# Substitutions in a minibinder directed at SsrA-binding protein

The target was SsrA-binding protein from Bacteroidota.

Target sequence: MSILNRKARFRYDFIEYYIAGIQLFGTEVKSIRQNKANIMESFCQMKHGELYSINMYIAEYKFGTNWNHSSRRERKLLLKKKELMKINKKLKNTGLTLIPIELFFNDKGYIKMKIALAKGKKIYDKRESLRKKDFLREVKRSLKFKNRI

Starting binder sequence: MKLRDATQEEIDRAEAVERELIATDPAVRRVFEAYVRELRRDNPEISEEDAFEYTIYYYLDVILEVLQ

Structure prediction before any mutation:
């Protein structure tokens, strides 16, 4: 079982991968086991030498008693110090970002996050030209049989 | 699309419904396949499967709105 960033490969070229631990509450672990999370709009940000996941959604656990986590709280990512220094240096380059790719359970049952150093990709920007040209012609042909009311 | 509020489970379920619609509705399938062909023509490095999924994520809603 894993939670995938299904759109990331369309938005980015991936340069380098890291496997990070992540600080989670018990209610968050329970929600992740039920696939009640979403990483597709999340990103990673460095703050004071530590790495955080931003805007990652983990649904509140339905059977939480008096306490539950905040669904989109910032969550600290756990990496070796040398990896954090390397990432910090590379993120100073313009056009690079750090993107969550996968949230998964390792062999020992701990939740880990695969993250990637990434560069923006042009395929996402072609959407407008594809909408305008021959698709309007094709759609109009498909609609000509709609005379049934 | 409100992907920020959808869980992985909800996204998986919605995609299954969308794939069934593409497979069974001839008007939707025809326009959808035209989008896939154009995308692959303009981006020859993309696999057929990736072009299919890209079209679901970014164009299916537009296709359905136009065909209403």
């Amino acid at each position: 079982m894993s939670i995938l960033n299904r759109k990331a490969r369309f938005r980015y070229d991936f340069i380098e991968y890291y496997i990070a631990g992540i600080q989670l509450f018990g209610t968050e672990v329970k929600s992740i086991r039920q696939n009640k999370a979403n990483i597709m709009e999340s990103f990673c940000q460095m703050k004071h030498g530590e790495l955080y996941s931003i805007n990652m959604y983990i649904a509140e656990y339905k059977f939480g008693t008096n306490w539950n986590h905040s669904s989109r709280r910032e969550r600290k990512l756990l990496l070796k110090k040398k990896e954090l220094m390397k990432i910090n240096k590379k993120l100073k380059n313009t056009g690079l970002t750090l993107i969550p790719i996968e949230l998964f359970f390792n062999d020992k049952g701990y939740i880990k996050m695969k993250i990637a150093l990434a560069k923006g990709k042009k395929i996402y920007d072609k959407r407008e030209s594809l909408r305008k040209k021959d698709f309007l012609r094709e759609v109009k042909r498909s609609l000509k049989f709609k005379n049934r009311i | 699309m409100k992907l920020r509020d959808a869980t992985q489970e909800e996204i998986d379920r919605a995609e299954a419904v969308e794939r069934e619609l593409i497979a069974t509705d001839p008007a939707v399938r025809r326009v959808f396949e035209a989008y896939v062909r154009e995308l692959r023509r303009d981006n020859p490095e993309i696999s057929e499967e990736d072009a299919f999924e890209y079209t679901i994520y970014y164009y299916l809603d537009v296709i359905l709105e136009v065909l209403q």

All structures and binding effects described here were predicted computationally, and none was measured in an experiment.

## The three binder helices

The first mutant changed E to D at position 15, A to P at 34, E to R at 38 and D to P at 50. The starting binder, which served as the template, had no reliable placement on the target and thus no assignable contacts. After these substitutions, the predicted affinity was lower. The mutant also lacked a dependable pose, so contacts offered no explanation, although prolines can disrupt helices. The template was retained.

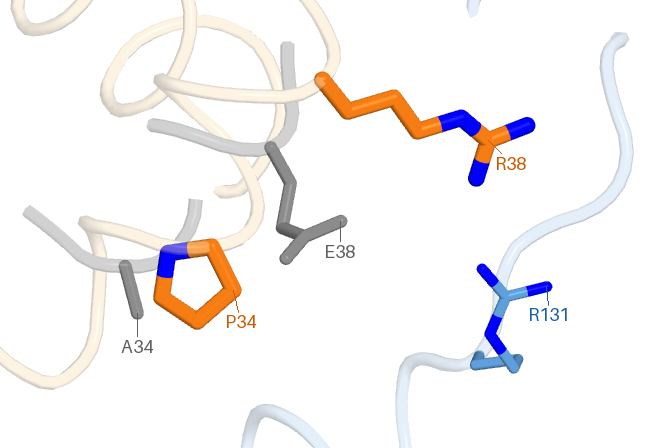
E to R at position 38 and A to P at 34 near target R131, with the old binder laid onto the new pose (old side chains gray, new ones orange, target residues blue). Here and below, any dashes link polar atoms that lie close in one sampled model; the discussion ignores those that don't recur across predictions.

The second mutant changed E to N at position 9 and Y to H at 58, in the first and third helices, again without known contacts. Taken together, these appeared to disfavor binding in the model and were dropped. The placement remained uncertain, leaving the cause unclear.

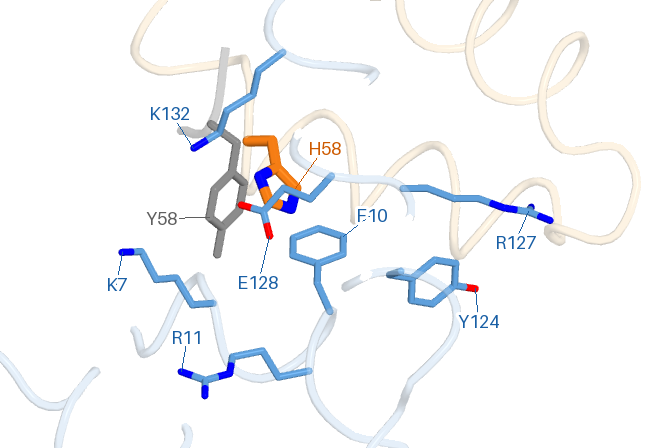
Y to H at position 58, with target K7, F10, R11, E128 and K132.

Next came T to R at position 55 and Y to F at 57, both in the third helix of the still unplaced template. The pair left the predicted hold on the target tighter and became the template. A credible pose emerged, with binder F57 against target K7, F10 and R11, and binder R55 near the like charge of target R6. Removing the hydroxyl may have suited a patch formed by an aromatic ring and long side-chain stems, but neither substitution was tested alone.

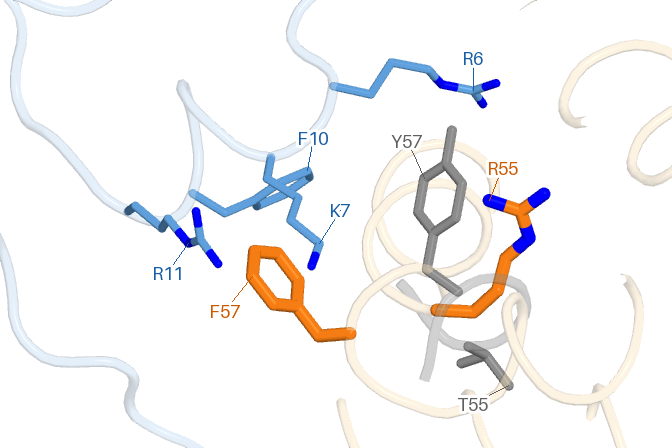
Y to F at position 57 and T to R at 55, with target R6, K7, F10 and R11 and the old binder laid onto the new pose.

The following mutant changed E to R at position 53 and F to L at 57. Binder E53 had formed a salt bridge with target R6 and touched F10, beside the patch covered by F57. When the pair was modeled, the complex was greatly destabilized, and the template was kept. No reliable pose survived, perhaps because charge attraction became repulsion just as the neighboring ring was removed.

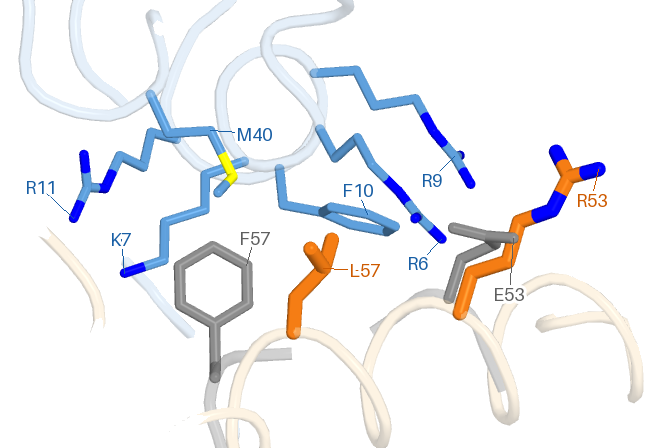
F to L at position 57 and E to R at 53, laid onto the template's pose near target R6, K7 and F10.

## The first helix and the end of the third

In the first helix, I to L at position 11 replaced a residue that only grazed target R6, N38 and M40. This mutant was predicted to bind about as tightly as the template and was not adopted. Binder L11 rested on target R6 and M40, but the salt bridge from binder E53 to R6 disappeared, possibly canceling the benefit.

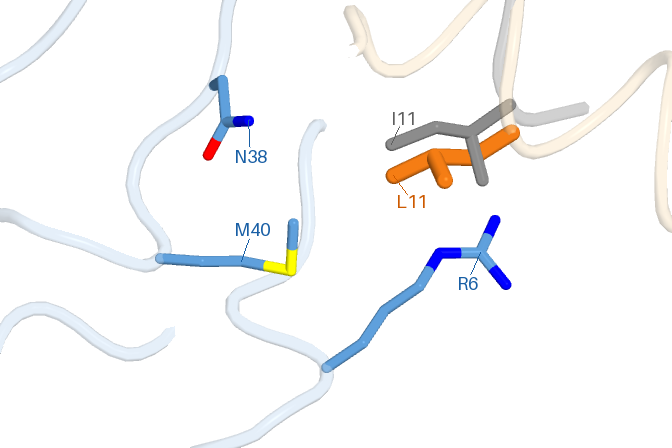
I to L at position 11, with target R6, N38 and M40.

At the end of the third helix, V to L at position 66 altered a contact with target K140. In predicted binding, this was an improvement over the template, and it was carried forward. Binder L66 reached target L136, V139 and L143 as well as K140. The longer side chain probably covered this hydrophobic helix face more fully, although contacts also shifted elsewhere.

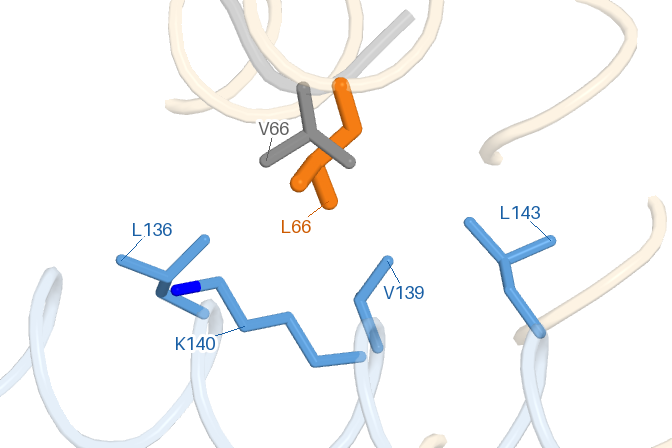
V to L at position 66, with target L136, V139, K140 and L143.

## The second and third helices and their surroundings

Another mutant changed E to V at position 38 and F to Y at 57. Binder E38, in the second helix, had formed a salt bridge with target R131, while F57 lay against R6, K7, F10 and M40. After these substitutions, the computed affinity was much lower, and both were discarded. The pose became uncertain, which could reflect the lost charge pair, the restored hydroxyl or both.

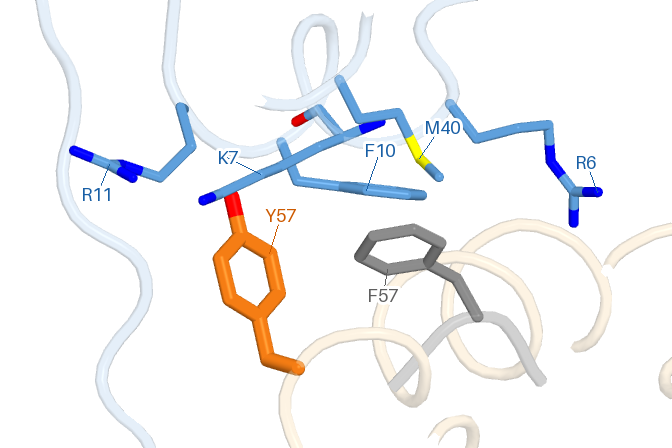
F to Y at position 57, laid onto the template's pose near target R6, K7, F10 and M40.

The next combined E to A at position 18, F to M at 32, E to D at 38 and E to I at 53. Binder E18 and F32 had touched target F135, E38 had paired with R131, and E53 had touched F10. As a group, these appeared to disfavor modeled binding, so the template stood. M32 and I53 kept their partners, but A18 made no steady contact and D38 paired with target R127 instead. Binder V28 also left F135 and V139, suggesting that thinner packing there contributed.

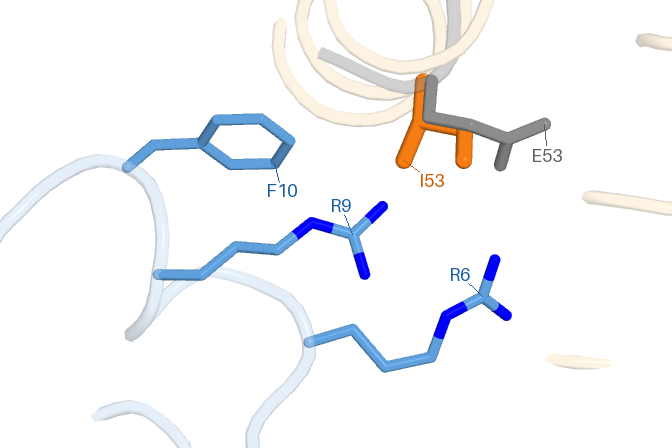
E to I at position 53, with target R6, R9 and F10.

The substitution of Y to F at position 58 removed the hydroxyl from a residue that hydrogen-bonded to target E128 and packed against E128 and K132. It left the predicted hold looser and was not kept. The ring retained both neighbors, but the hydrogen bond vanished, as did the contact of binder E18 with target F135. In this template, the hydroxyl apparently helped.

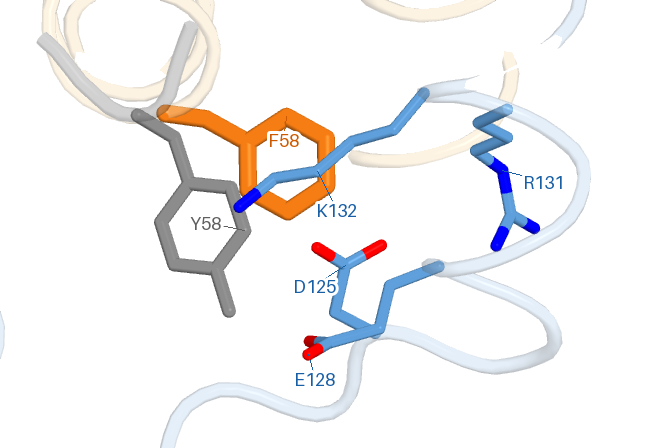
Y to F at position 58, with target D125, E128, R131 and K132.

Beside it, F to P at position 57 replaced the ring lying on target R6, K7, F10 and M40. When this was modeled, the complex was severely destabilized, and F57 was retained. No dependable pose remained. Proline both removes aromatic surface and tends to distort a helix, and either could have been responsible.

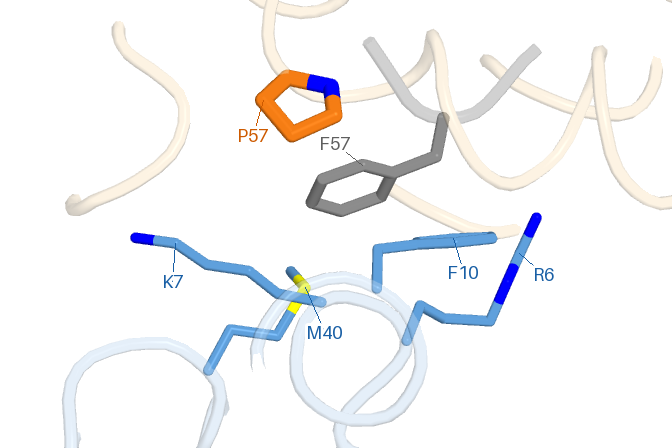
F to P at position 57, laid onto the template's pose near target R6, K7, F10 and M40.

A more scattered mutant changed L to A at position 3, R to E at 19, D to T at 42 and I to Y at 46. Binder L3, in the opening loop, had packed on target M40 and made a backbone hydrogen bond to N38. R19 had sat near the like charge of target R6, while D42 and I46 brushed Y124 and I123, respectively. The mutant was predicted to bind far more loosely and was set aside. It had no trustworthy pose; lost packing on M40 was one possible cause among several.

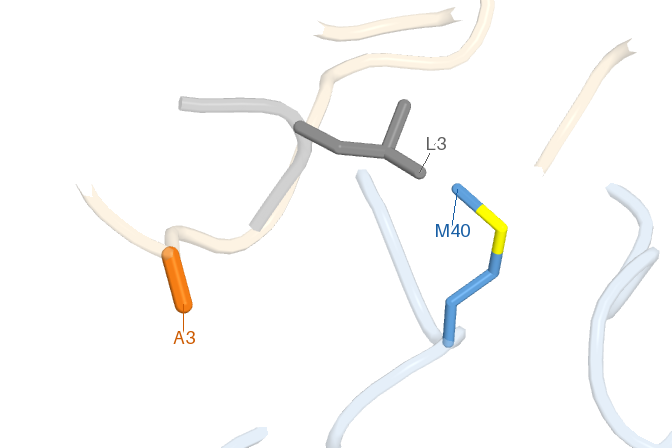
L to A at position 3, laid onto the template's pose near target M40.

Back in the third helix, E to K at position 53 was paired with Y to F at 54. Both original residues had touched target F10, and Y54 also met I123. In predicted binding, this was a large step backward from the template, which was kept. The pose was again unreliable, possibly because lysine added positive charge beside a basic stretch of the target.

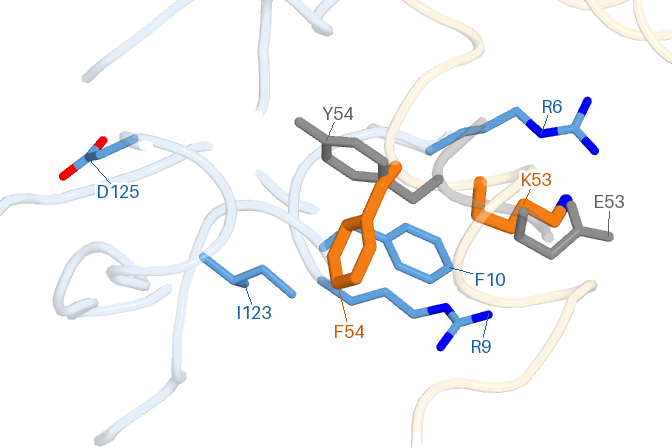
Y to F at position 54 and E to K at 53, with target R6, R9, F10, I123 and D125.

The next mutant changed E to L at position 15, A to L at 27, L to Y at 39 and I to L at 63. Binder E15 had formed a salt bridge with target R6, A27 had grazed E138 and R141, L39 had touched D125, and I63 had touched V139. After these substitutions, the predicted affinity was lower, and none was kept. L15 scarcely reached R6, while L27, Y39 and L63 met target R141, I123 and F135, respectively. The missing salt bridge may have mattered, as may backbone hydrogen bonds lost from binder R4 and Q8 to target N38 and N35.

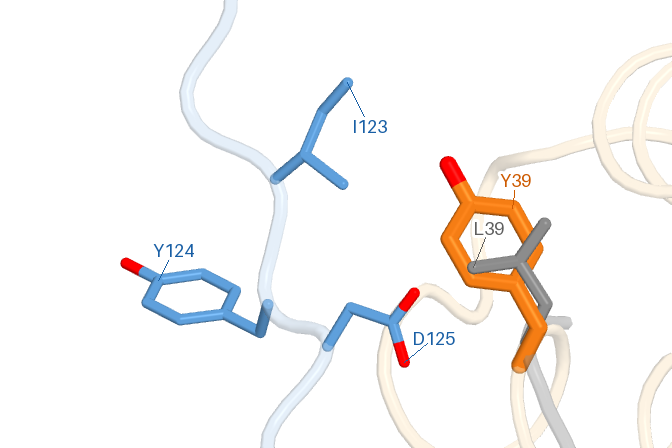
L to Y at position 39, with target I123, Y124 and D125.

Within the second helix, F to L at position 32 accompanied Y to E at 35. Binder F32 had packed on target F135, and Y35 on R131 and D134, with a hydrogen bond to the latter. Together they appeared to disfavor binding in the model and were dropped. L32 had no steady partner, and E35 touched only R131. Leucine may have been too short to reach F135, and glutamate poorly suited to the acidic D134.

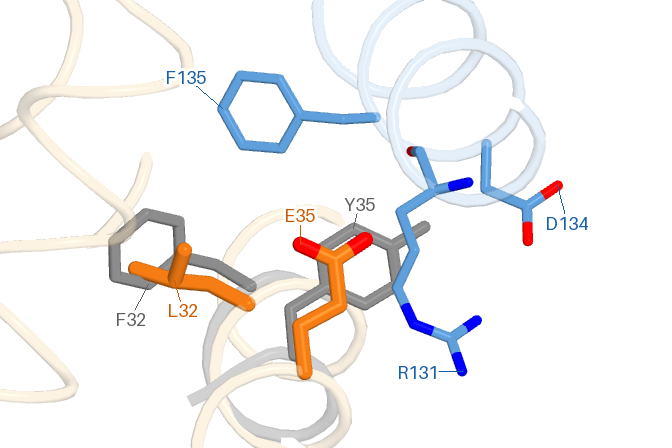
Y to E at position 35 and F to L at 32, with target R131, D134 and F135.

The substitution of E to K at position 53, where the template touched target F10, was then examined alone. It left the predicted hold much looser and was rejected. Binder K53 still touched F10 but lay near target R6. Charge repulsion was the likely reason, consistent with both earlier mutants that had placed a basic residue here.

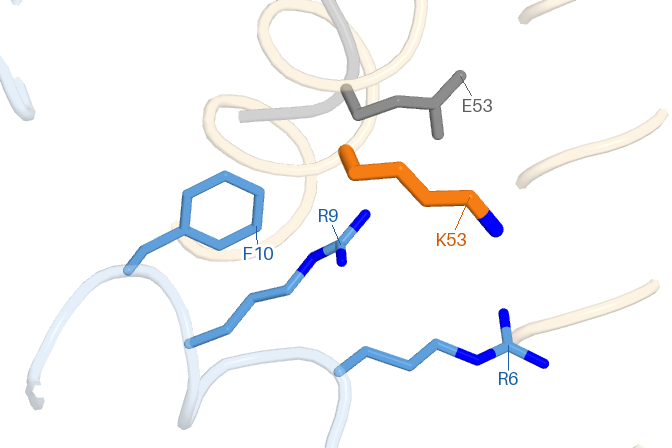
E to K at position 53, with target R6, R9 and F10.

## The opening loop and the contacts with target residues 124 to 143

A further mutant changed R to A at position 4, D to H at 25, D to L at 42 and Y to F at 59. Binder R4 had touched target E41 and made backbone hydrogen bonds to N38 and the similarly charged R72. D25 had bonded to target R141 and S142, D42 had grazed Y124, and Y59 had lain on R131, K132 and F135. When these were modeled, the complex was essentially unaffected, and the template remained. A4 kept the backbone bonds without the repulsion, and L42 packed on Y124 and D125. These gains were perhaps offset as H25 lost its polar bonds, F59 left R131 and binder Y58 left E128.

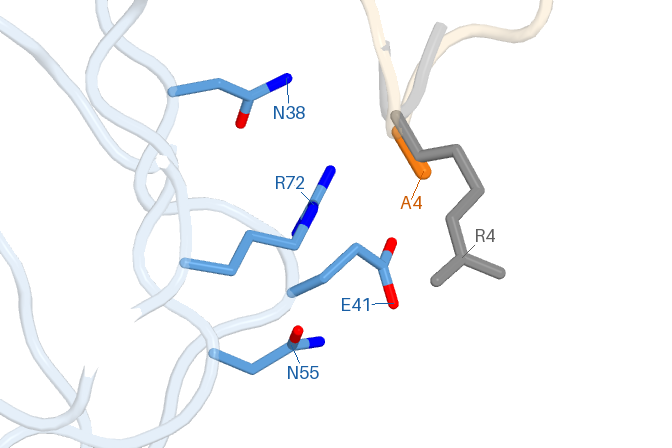
R to A at position 4, with target N38, E41, N55 and R72.

Another pair was L to I at position 21 and Y to Q at 35. Binder L21, in the first helix, had touched target V139 and L143, while Y35 had met R131 and D134. This mutant was predicted to bind more tightly and became the template. I21 kept the same partners, and Q35 packed on R131 and hydrogen-bonded to its backbone. Binder I22 also reached target F135, and Y54 bonded to D125. Neutral glutamine may have suited this site better than glutamate had, though its contribution was not isolated.

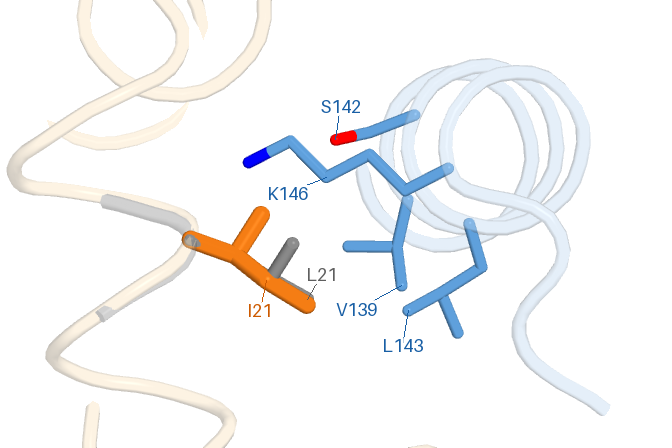
L to I at position 21, with target V139, S142, L143 and K146.

This template then received R to A at position 4, Y to F at 58, Y to Q at 59 and V to I at 62. Binder R4 still contacted target N38, E41 and R72, but Y58 now only skimmed E128 and K132. Y59 had packed on K132 and F135, and V62 on K132 and L136. In predicted binding, the combination was an improvement over the template and was adopted. A4 and Q59 preserved their contacts, and I62 added F135. F58 moved onto target K7, F10 and R11 and made a backbone hydrogen bond to K132. With its bond to E128 already gone, the hydroxyl had presumably become dispensable, but no single substitution could be credited.

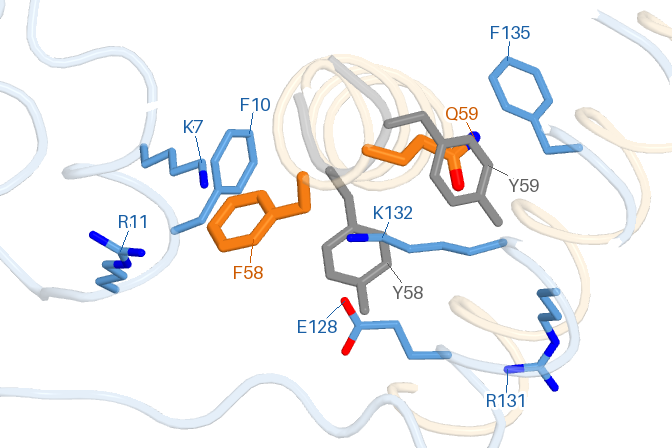
Y to F at position 58 and Y to Q at 59, with target K7, F10, R11, K132 and F135.

## The interface as a whole

This last mutant was the best overall, with a confidently modeled interface and far better predicted binding than the starting binder.

Final binder sequence: MKLADATQEEIDRAEAVEREIIATDPAVRRVFEAQVRELRRDNPEISEEDAFEYRIFFQLDIILELLQ

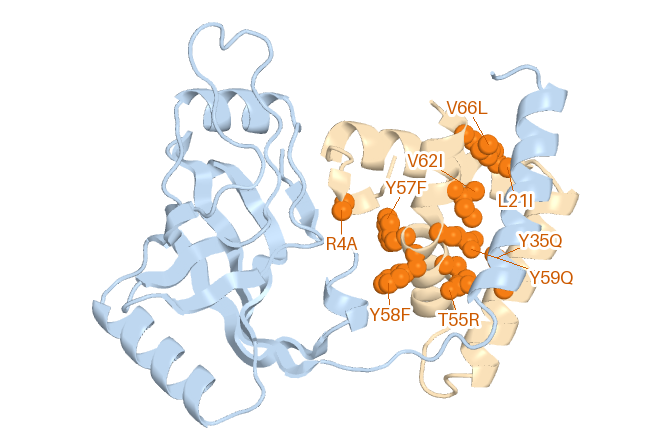
The final complex, with the target pale blue, the binder pale orange and side chains that differ from the start as orange spheres.

The predictions favored hydrophobic coverage of two target surfaces. Binder Y54, F57 and F58 covered the region around target R6, K7 and F10, with phenylalanine at 58 favored only in the later combination. Binder I21, I22, V28, V31, F32, I62, I63 and L66 covered the helix face bearing target F135, L136, V139 and L143. Leucine at 66 was the only gain traced to a single substitution.

Around these surfaces, the favored design placed acidic residues against basic target groups: binder D12 and E15 at R6, E38 at R131, D50 at R9 and D61 at K132. Binder R55 paired with target D125, and neutral Q35 bonded to the backbone of R131. The binder's opening residues held target N35 to N38 largely through backbone bonds, and alanine sufficed at position 4.

The predictions argued most clearly against positive charge at binder position 53 and proline at 57. Less directly, because other substitutions accompanied them, they disfavored leucine or tyrosine at 57, loss of the ring at 32, and removal of the glutamates at 15 and 38.